The target is an Smr domain-containing protein from Candidatus Uhrbacteria. Its site comprises a helix face, a neighboring strand and adjoining loops, and the binder is a 123-residue nanobody. All structures and binding outcomes here are predictions from modeled interfaces, not measurements.

Target sequence: MPKPWKQSRESSRAIDTPESIAESKIFGAELSGNAPSIDLHGLDTDAGVHDLDIFLHSAFMRGEDVIKVIHGRGTGKMREAVHAFLSKQNIVETFRDGRSAAEISGVTYVVLRKRE

Starting binder sequence: QVQLQESGGGLVQPGGSLRLSCAASGDNVEKLGMGWYRQAPGHQRELVAVKYADGITWYTESVKGRFTISRDNARKMVYLQMNSLKPEDTAVYYCNAFGWLEIGGNEVFKVYWGQGTQVTVSS

Modelled complex:
């Protein structure tokens, strides 16, 4: 039953489903501001995706629950490339844009699967 | 800030061997993971091998058993020993280093790249 899901079906309900647990993790990271992050701003999309790949695997190996990808607003090309890449990664449980006015369209939060 | 310099690329016959070297400079390099990527003409850059700071290694399937990553923390070096080379190993090979920095109470992940060294396996 576990499947990755995309931001387009956001849930605001607080129930003990994989989706609500993942959303609780992102919400906590947004409030605390403490999620480990990578800043891809200013990179071309190929370079950004390469750096993101390294970050993702490093965070997974370290056992991180939630990480933050800063890609900027720009034309939206970096955000699109980041989302396309994340949707293909088996270690990613889910991801969504940041929701605060300061982060909207400029930041993506990622929930990683637990290592076995 | 970390800087990386690759060396050891060149032309080699199929079945031959090369050893790539990457010299790192900068503070706290021993705390970083280090790895090798390659990019062939018309292809995306792909991860070849990585050695994390805790010593764990990973290799892409096509090089397992042929390539060995190693590092010498005292000399701030990482190496890629490439044996049984094939024409499909022809690419520019890039060294990288990566790890976390703490900035203003937050952890920020950094990636550093070398300039690349050409490996050509002639048929």
């Amino acid at each position: 039953m576990p499947k990755p899901w995309k931001q387009s079906r956001e849930s605001s309900r607080a129930i003990d489903t994989p989706e609500s647990i993942a959303e609780s993790k992102i919400f906590g990271a947004e409030l605390s501001g403490n999620a480990p992050s990578i800043d891809l701003h200013g990179l071309d999309t190929d370079a950004g995706v390469h750096d993101l790949d390294i970050f993702l695997h490093s965070a997974f190996m370290r056992g991180e629950d939630v990480i933050k990808v800063i890609h900027g607003r720009g034309t939206g090309k970096m955000r699109e490339a980041v989302h396309a890449f994340l949707s293909k990664q088996n270690i990613v449980e889910t991801f969504r844009d940041g929701r605060s006015a300061a982060e909207i369209s400029g930041v993506t939060y990622v929930v990683l699967r637990k290592r076995e | 800030q970390v800087q990386l310099q690759e060396s050891g690329g060149g032309l080699v016959q199929p079945g031959g061997s090369l050893r790539l070297s990457c010299a790192a400079s900068g503070d706290n390099v021993e705390k970083l993971g280090m790895g090798w990527y390659r990019q062939a003409p018309g292809h995306q850059r792909e991860l070849v091998a990585v050695k994390y700071a805790d010593g764990i290694t990973w290799y892409t399937e096509s090089v397992k058993g042929r390539f060995t990553i190693s590092r010498d923390n005292a000399r701030k070096m990482v190496y890629l020993q490439m044996n049984s080379l094939k024409p499909e190993d022809t690419a520019v090979y890039y060294c990288n280093a990566f790890g976390w920095l703490e900035i203003g109470g937050n952890e920020v992940f950094k990636v550093y790249w070398g300039q690349g060294t050409q490996v050509t396996v002639s048929s």

Numbering is sequential along each chain, and all mutations are in the binder. In the starting design, which is the initial lead, CDR3 forms backbone hydrogen bonds with target Ser37 and, with framework and CDR2 side chains, covers the target helix from His50 to Arg62.

Val108Ile/Val111Leu enlarges Val108, which grazes target Ser37, and Val111, which rests against target Asp51 and Ile54. The binder bearing these mutations is predicted to engage the target far less tightly than the current lead does. No reliable bound arrangement emerges. Leucine may fit poorly against the helix, although its effect is not isolated.

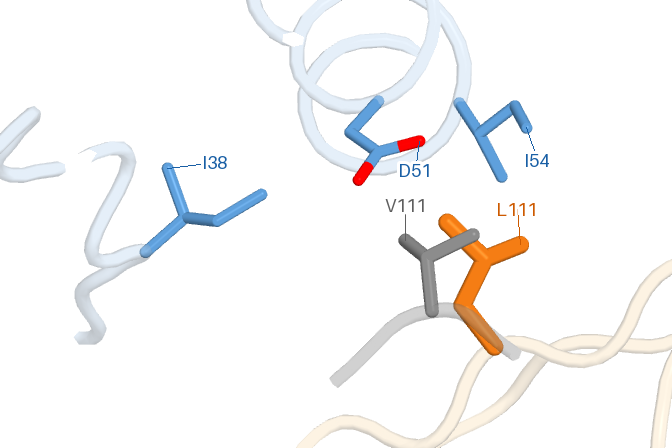
Val111Leu beside target Ile38, Asp51 and Ile54, with the old side chain gray, the new one orange and target residues blue. Here and below, any dashes link polar atoms that lie close in one sampled model; the description keeps to bonds found in a majority of the models.

Glu107Gln/Val111Tyr alters the same helix-facing valine along with Glu107, which pairs with the backbone of target Ser37 and forms a salt bridge to target Arg62, close to the like-charged target Glu64. Judged against the current lead, the pair confers greatly diminished predicted binding. The binder cannot be placed with confidence. Glutamine lacks the bridging charge, and tyrosine may crowd the helix.

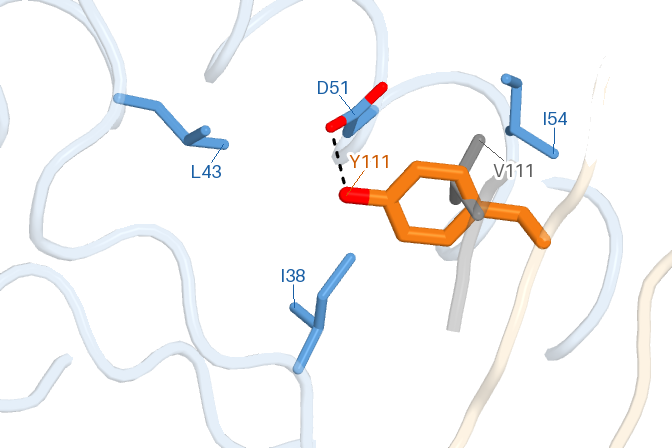
Val111Tyr with target Ile38, Leu43, Asp51 and Ile54.

Glu107Arg/Val111Gln reverses the charge facing target Arg62 and makes the side chain against target Ile54 polar. The calculations indicate that this strongly disfavors complex formation, and they yield no dependable geometry. Charge repulsion and burial of an amide are both plausible causes.

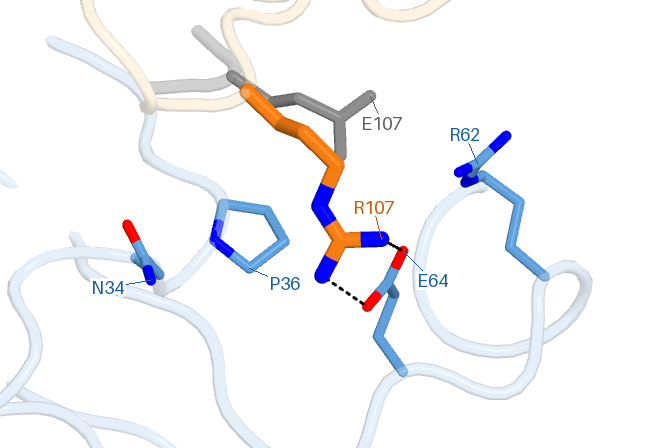
Glu107Arg with target Asn34, Pro36, Arg62 and Glu64.

Asn96Arg/Val111Ile replaces Asn96, which only brushes target Ile54, and extends the valine lying against that same residue. Modeled binding deteriorates sharply, leaving the binder's placement uncertain. Both side chains grow, so space near the helix may be limiting.

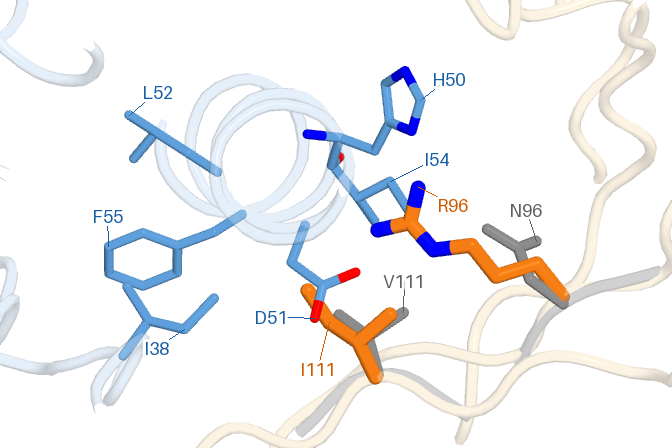
Asn96Arg/Val111Ile laid onto the earlier design's pose, near target His50, Asp51 and Ile54.

Asn96Asp/Phe109Asp puts acids in place of Asn96 and Phe109. The latter nestles among target Ile38, Ile54, Phe55 and Ser58 and bonds through its backbone to target Ser37. With the current lead as the baseline, the pair greatly lowers predicted affinity. No credible complex is obtained, plausibly because a carboxylate is costly to bury in this largely hydrophobic patch.

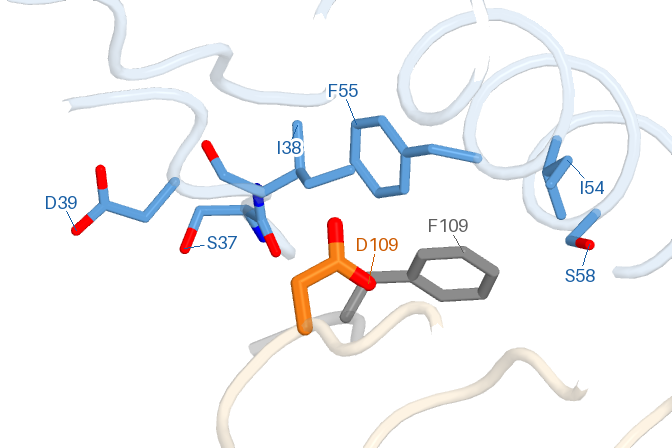
Phe109Asp laid onto the earlier design's pose, among target Ile38, Ile54, Phe55 and Ser58.

Ile56Ser/Glu107Asp/Phe109Leu shrinks Ile56, in marginal contact with target Met61, as well as the salt-bridging glutamate and the ring in the hydrophobic patch. This variant is expected to bind far worse. Its orientation is unresolved; a shorter reach to target Arg62 and poorer filling of the patch could each contribute.

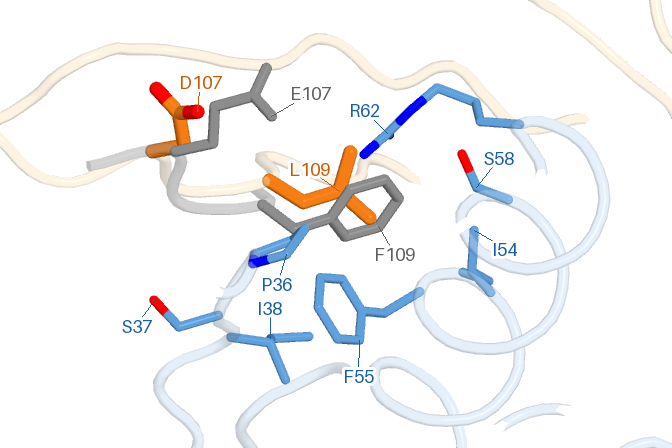
Glu107Asp/Phe109Leu with target Ser37, Ile38, Ile54, Phe55 and Arg62.

Lys31Asp/Glu107Thr changes Lys31 in CDR1, which has no persistent target contact, and the glutamate near target Arg62 and Glu64. The resulting binder is predicted to engage the target more tightly, and it becomes the current lead. Thr107 keeps the backbone bond to target Ser37, and both it and binder Trp100 now meet target Pro36, while Asp31 makes no steady contact. New packing and relief of repulsion from target Glu64 may offset the lost salt bridge, but neither mutation can be credited alone.

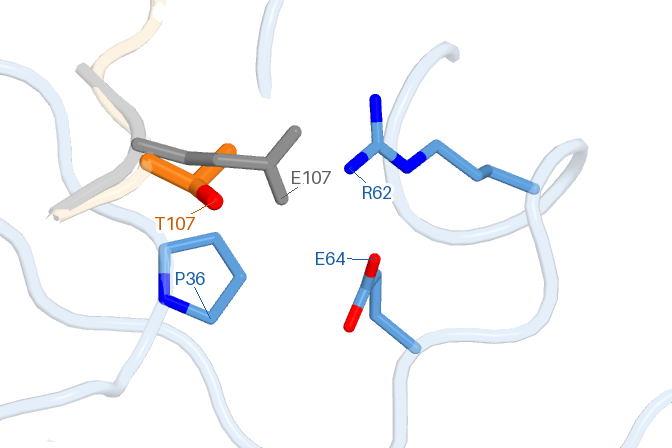
Glu107Thr with target Pro36, Arg62 and Glu64.

Phe98Gln/Val108Pro replaces a ring lying on target Ile54 and the valine that skims target Ser37. Relative to the current lead, it confers much weaker computed binding. Gln98 still touches target Ile54, Pro108 has no stable contact, and new contacts form at target His57 and Ser58. However, binder Thr107 loses target Pro36 and Ser37, and binder Arg45 loses target His50. Proline may distort the backbone that pairs with the strand.

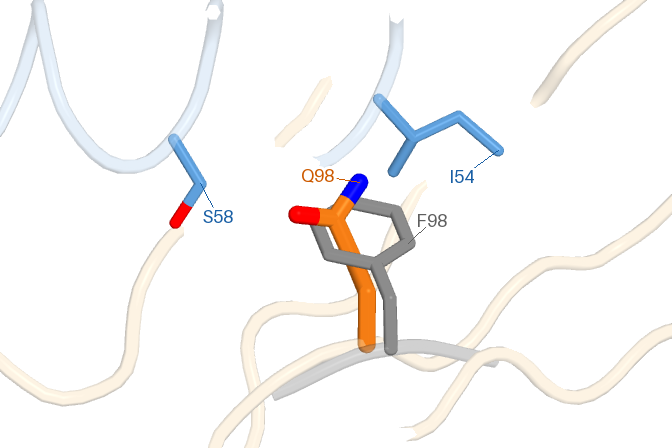
Phe98Gln with target Ile54 and Ser58.

Val108Ile/Phe109Tyr enlarges the valine near target Ser37 and adds a hydroxyl to the ring contacting target Ile38, Ile54, Phe55 and Ser58. The calculations indicate that this favors complex formation, and both mutations are carried forward. Ile108 has no steady contact, and Tyr109 retains only target Ile38 and Phe55, without the backbone bond. Binder Trp100 leaves target Ser58 and Ala59, while binder Tyr37 gains hydrogen bonds to target Asp53 and the Ile54 backbone. The benefit may therefore arise indirectly, through the framework.

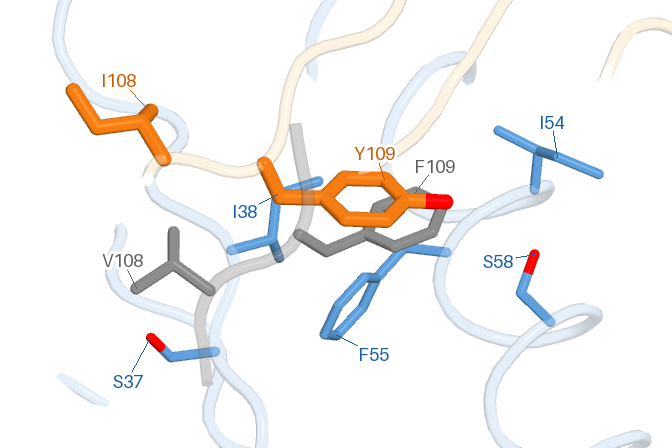
Val108Ile/Phe109Tyr with target Ser37, Ile38, Ile54, Phe55 and Ser58.

Val50Asp/Tyr109Ile changes Val50 in CDR2, lightly touching target Ile54 and His57, and the tyrosine on target Ile38 and Phe55. Predicted binding deteriorates markedly. Ile109 keeps those partners, Asp50 hydrogen-bonds to target His57 and binder Trp100 regains target Ser58, but binder Tyr37 loses its bond to target Asp53 and binder Leu47 leaves target Ile54. The gains may not repay burying a charge and removing a ring.

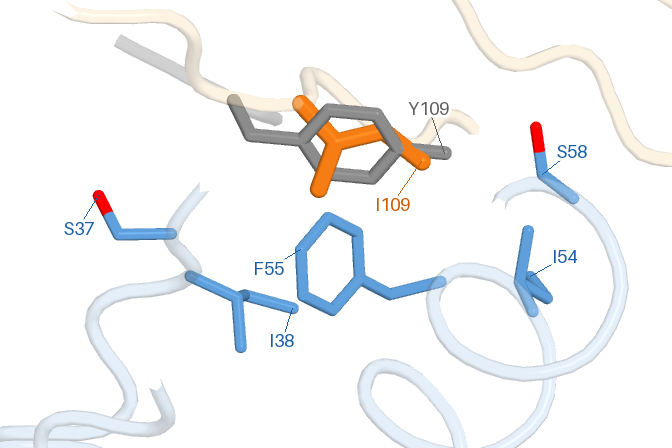
Tyr109Ile with target Ile38, Ile54 and Phe55.

Gly99Arg/Thr107Glu/Tyr109Phe changes Gly99 and Thr107, neither in steady target contact in the current lead, and the tyrosine on target Ile38 and Phe55. Against that baseline, it raises predicted affinity and becomes the current lead. Glu107 touches target Pro36 and again bridges to target Arg62, Phe109 recovers target Ile54 and Ser58, and both pair with the backbone of target Ser37. Binder Trp100 returns to target Ser58 and Ala59, hydrogen-bonding to the serine. Arg99 has no lasting contact, so the restored interactions are a likely explanation, though an effect on loop shape is possible.

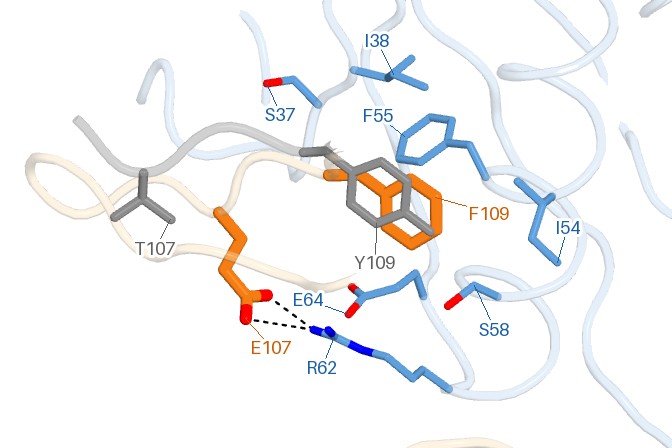
Thr107Glu/Tyr109Phe with target Ser37, Ile38, Ile54, Phe55 and Arg62.

Tyr52Phe/Glu107Thr removes the charge facing target Arg62 and the hydroxyl of Tyr52, a residue that hydrogen-bonds to target His57 and lies against target His57, Ser58 and Met61. The variant is expected to bind far worse than the current lead. Phe52 keeps only target Met61, binder Tyr37 and Leu47 lose helix contacts, and Thr107 retains target Pro36 and Ser37. Because Glu107Thr also occurs in an improved variant, the missing hydroxyl is the likelier cause, although the backgrounds differ.

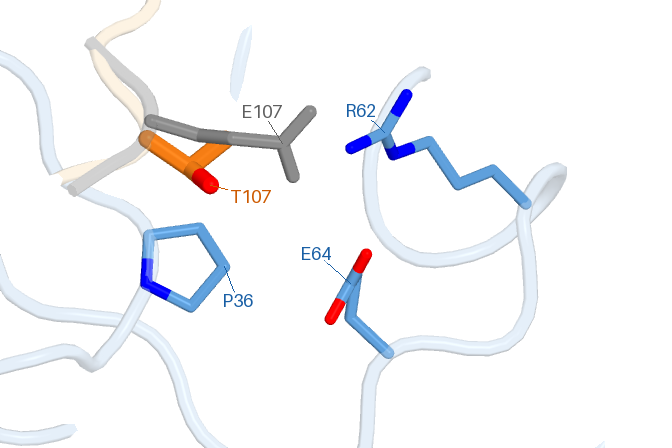
Glu107Thr beside target Pro36, Arg62 and Glu64.

Val50Asn/Phe98Tyr adds polarity at Val50, which grazes target His57, and at Phe98, which rests on target Ile54. This binder is predicted to engage the target far less tightly than the current lead does. Tyr98 reaches target Ser58 as well as Ile54, but Asn50 finds no steady partner. Binder Leu47 leaves target His57, and hydrogen bonds from binder Tyr52 to that histidine and from binder Tyr37 to target Ile54 disappear, suggesting poorer seating on the helix.

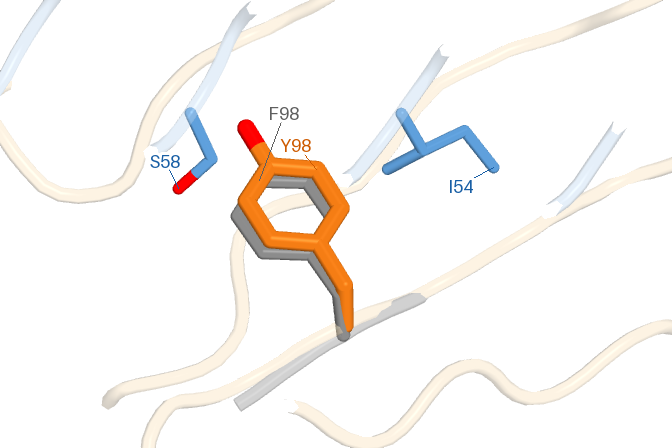
Phe98Tyr with target Ile54 and Ser58.

Asn96Ser/Val111Trp shortens the asparagine bordering target Ile54 and substitutes an indole for the valine on target Asp51 and Ile54. Judged against the current lead, it confers greatly diminished modeled binding. No trustworthy pose results, and tryptophan is probably too bulky here.

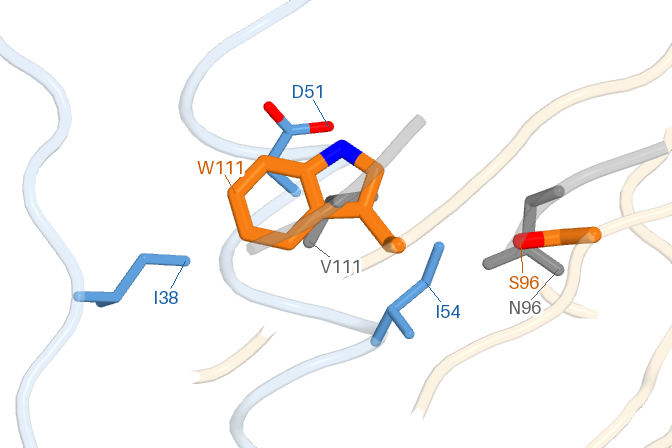
Asn96Ser/Val111Trp with target Ile38, Asp51 and Ile54.

Val50Tyr/Phe109Thr enlarges the residue skirting target His57 and removes the ring from the patch around target Ile38 and Phe55. By calculation, this strongly disfavors complex formation, with no well-defined arrangement. Threonine may underfill the patch, and tyrosine may add crowding.

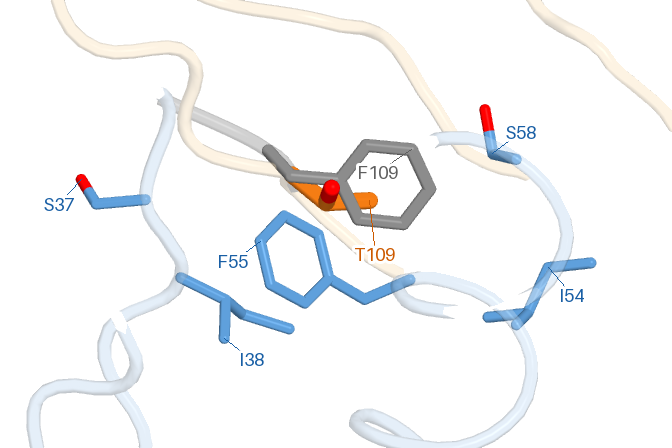
Phe109Thr laid onto the earlier design's pose, among target Ile38, Ile54, Phe55 and Ser58.

Val50Ala/Asn106Asp alters residues in glancing contact, Val50 with target His57 and Asn106 with target Gly33 and Asn34. Predicted binding deteriorates substantially. Ala50 has no steady contact, and Asp106 remains peripheral. Despite added packing at target Ile54 and Ser58, binder Tyr52 and Trp58 both lose target His57, so Val50 may help to position them.

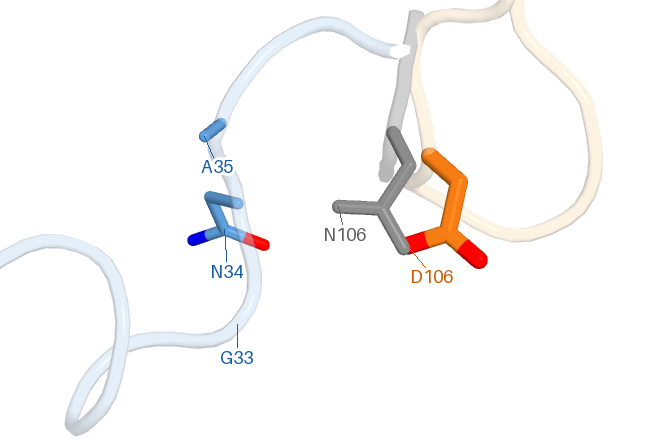
Asn106Asp with target Gly33, Asn34 and Ala35.

The best design overall is the lead produced by Gly99Arg/Thr107Glu/Tyr109Phe. With positions 107 and 109 restored, it differs from the start by Lys31Asp/Gly99Arg/Val108Ile and is predicted to bind far better. None of these residues contacts the target steadily, so their own contacts do not explain the gain.

Final binder sequence: QVQLQESGGGLVQPGGSLRLSCAASGDNVEDLGMGWYRQAPGHQRELVAVKYADGITWYTESVKGRFTISRDNARKMVYLQMNSLKPEDTAVYYCNAFRWLEIGGNEIFKVYWGQGTQVTVSS

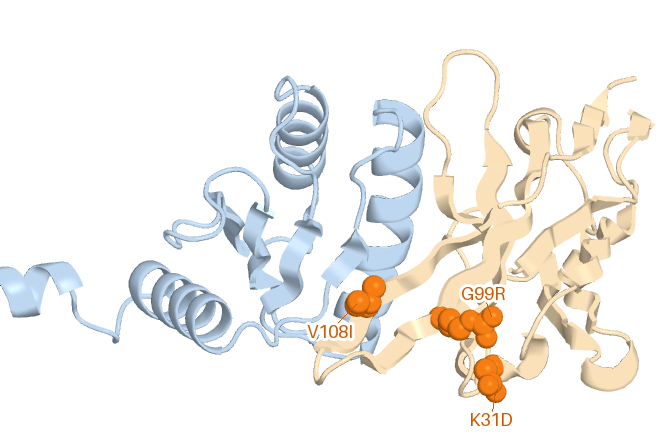
The final complex, with the target pale blue, the binder pale orange and side chains that differ from the start as orange spheres.

The predictions favor a binder that holds strand and helix together. Binder positions 107 and 109 pair with the backbone of target Ser37. Position 109 suits an aromatic ring, with phenylalanine covering target Ile38, Ile54, Phe55 and Ser58 most fully. Glutamate at 107 bridges to target Arg62, although threonine is accommodated in some backgrounds. Binder Phe98 and the compact Val111 cover target Ile54, while binder Trp100 spans target Pro36 and the helix. Hydrogen-bonding aromatics complete the interface, with binder Tyr37, Tyr52 and Trp113 reaching target Asp53, His57 and Asp51, respectively.

The predictions disfavor variants that enlarge binder Val111, remove the ring at 109, place proline at 108, or replace binder Val50, Tyr52, Asn96 or Phe98. Because every variant combines mutations, each of these positional preferences remains an inference.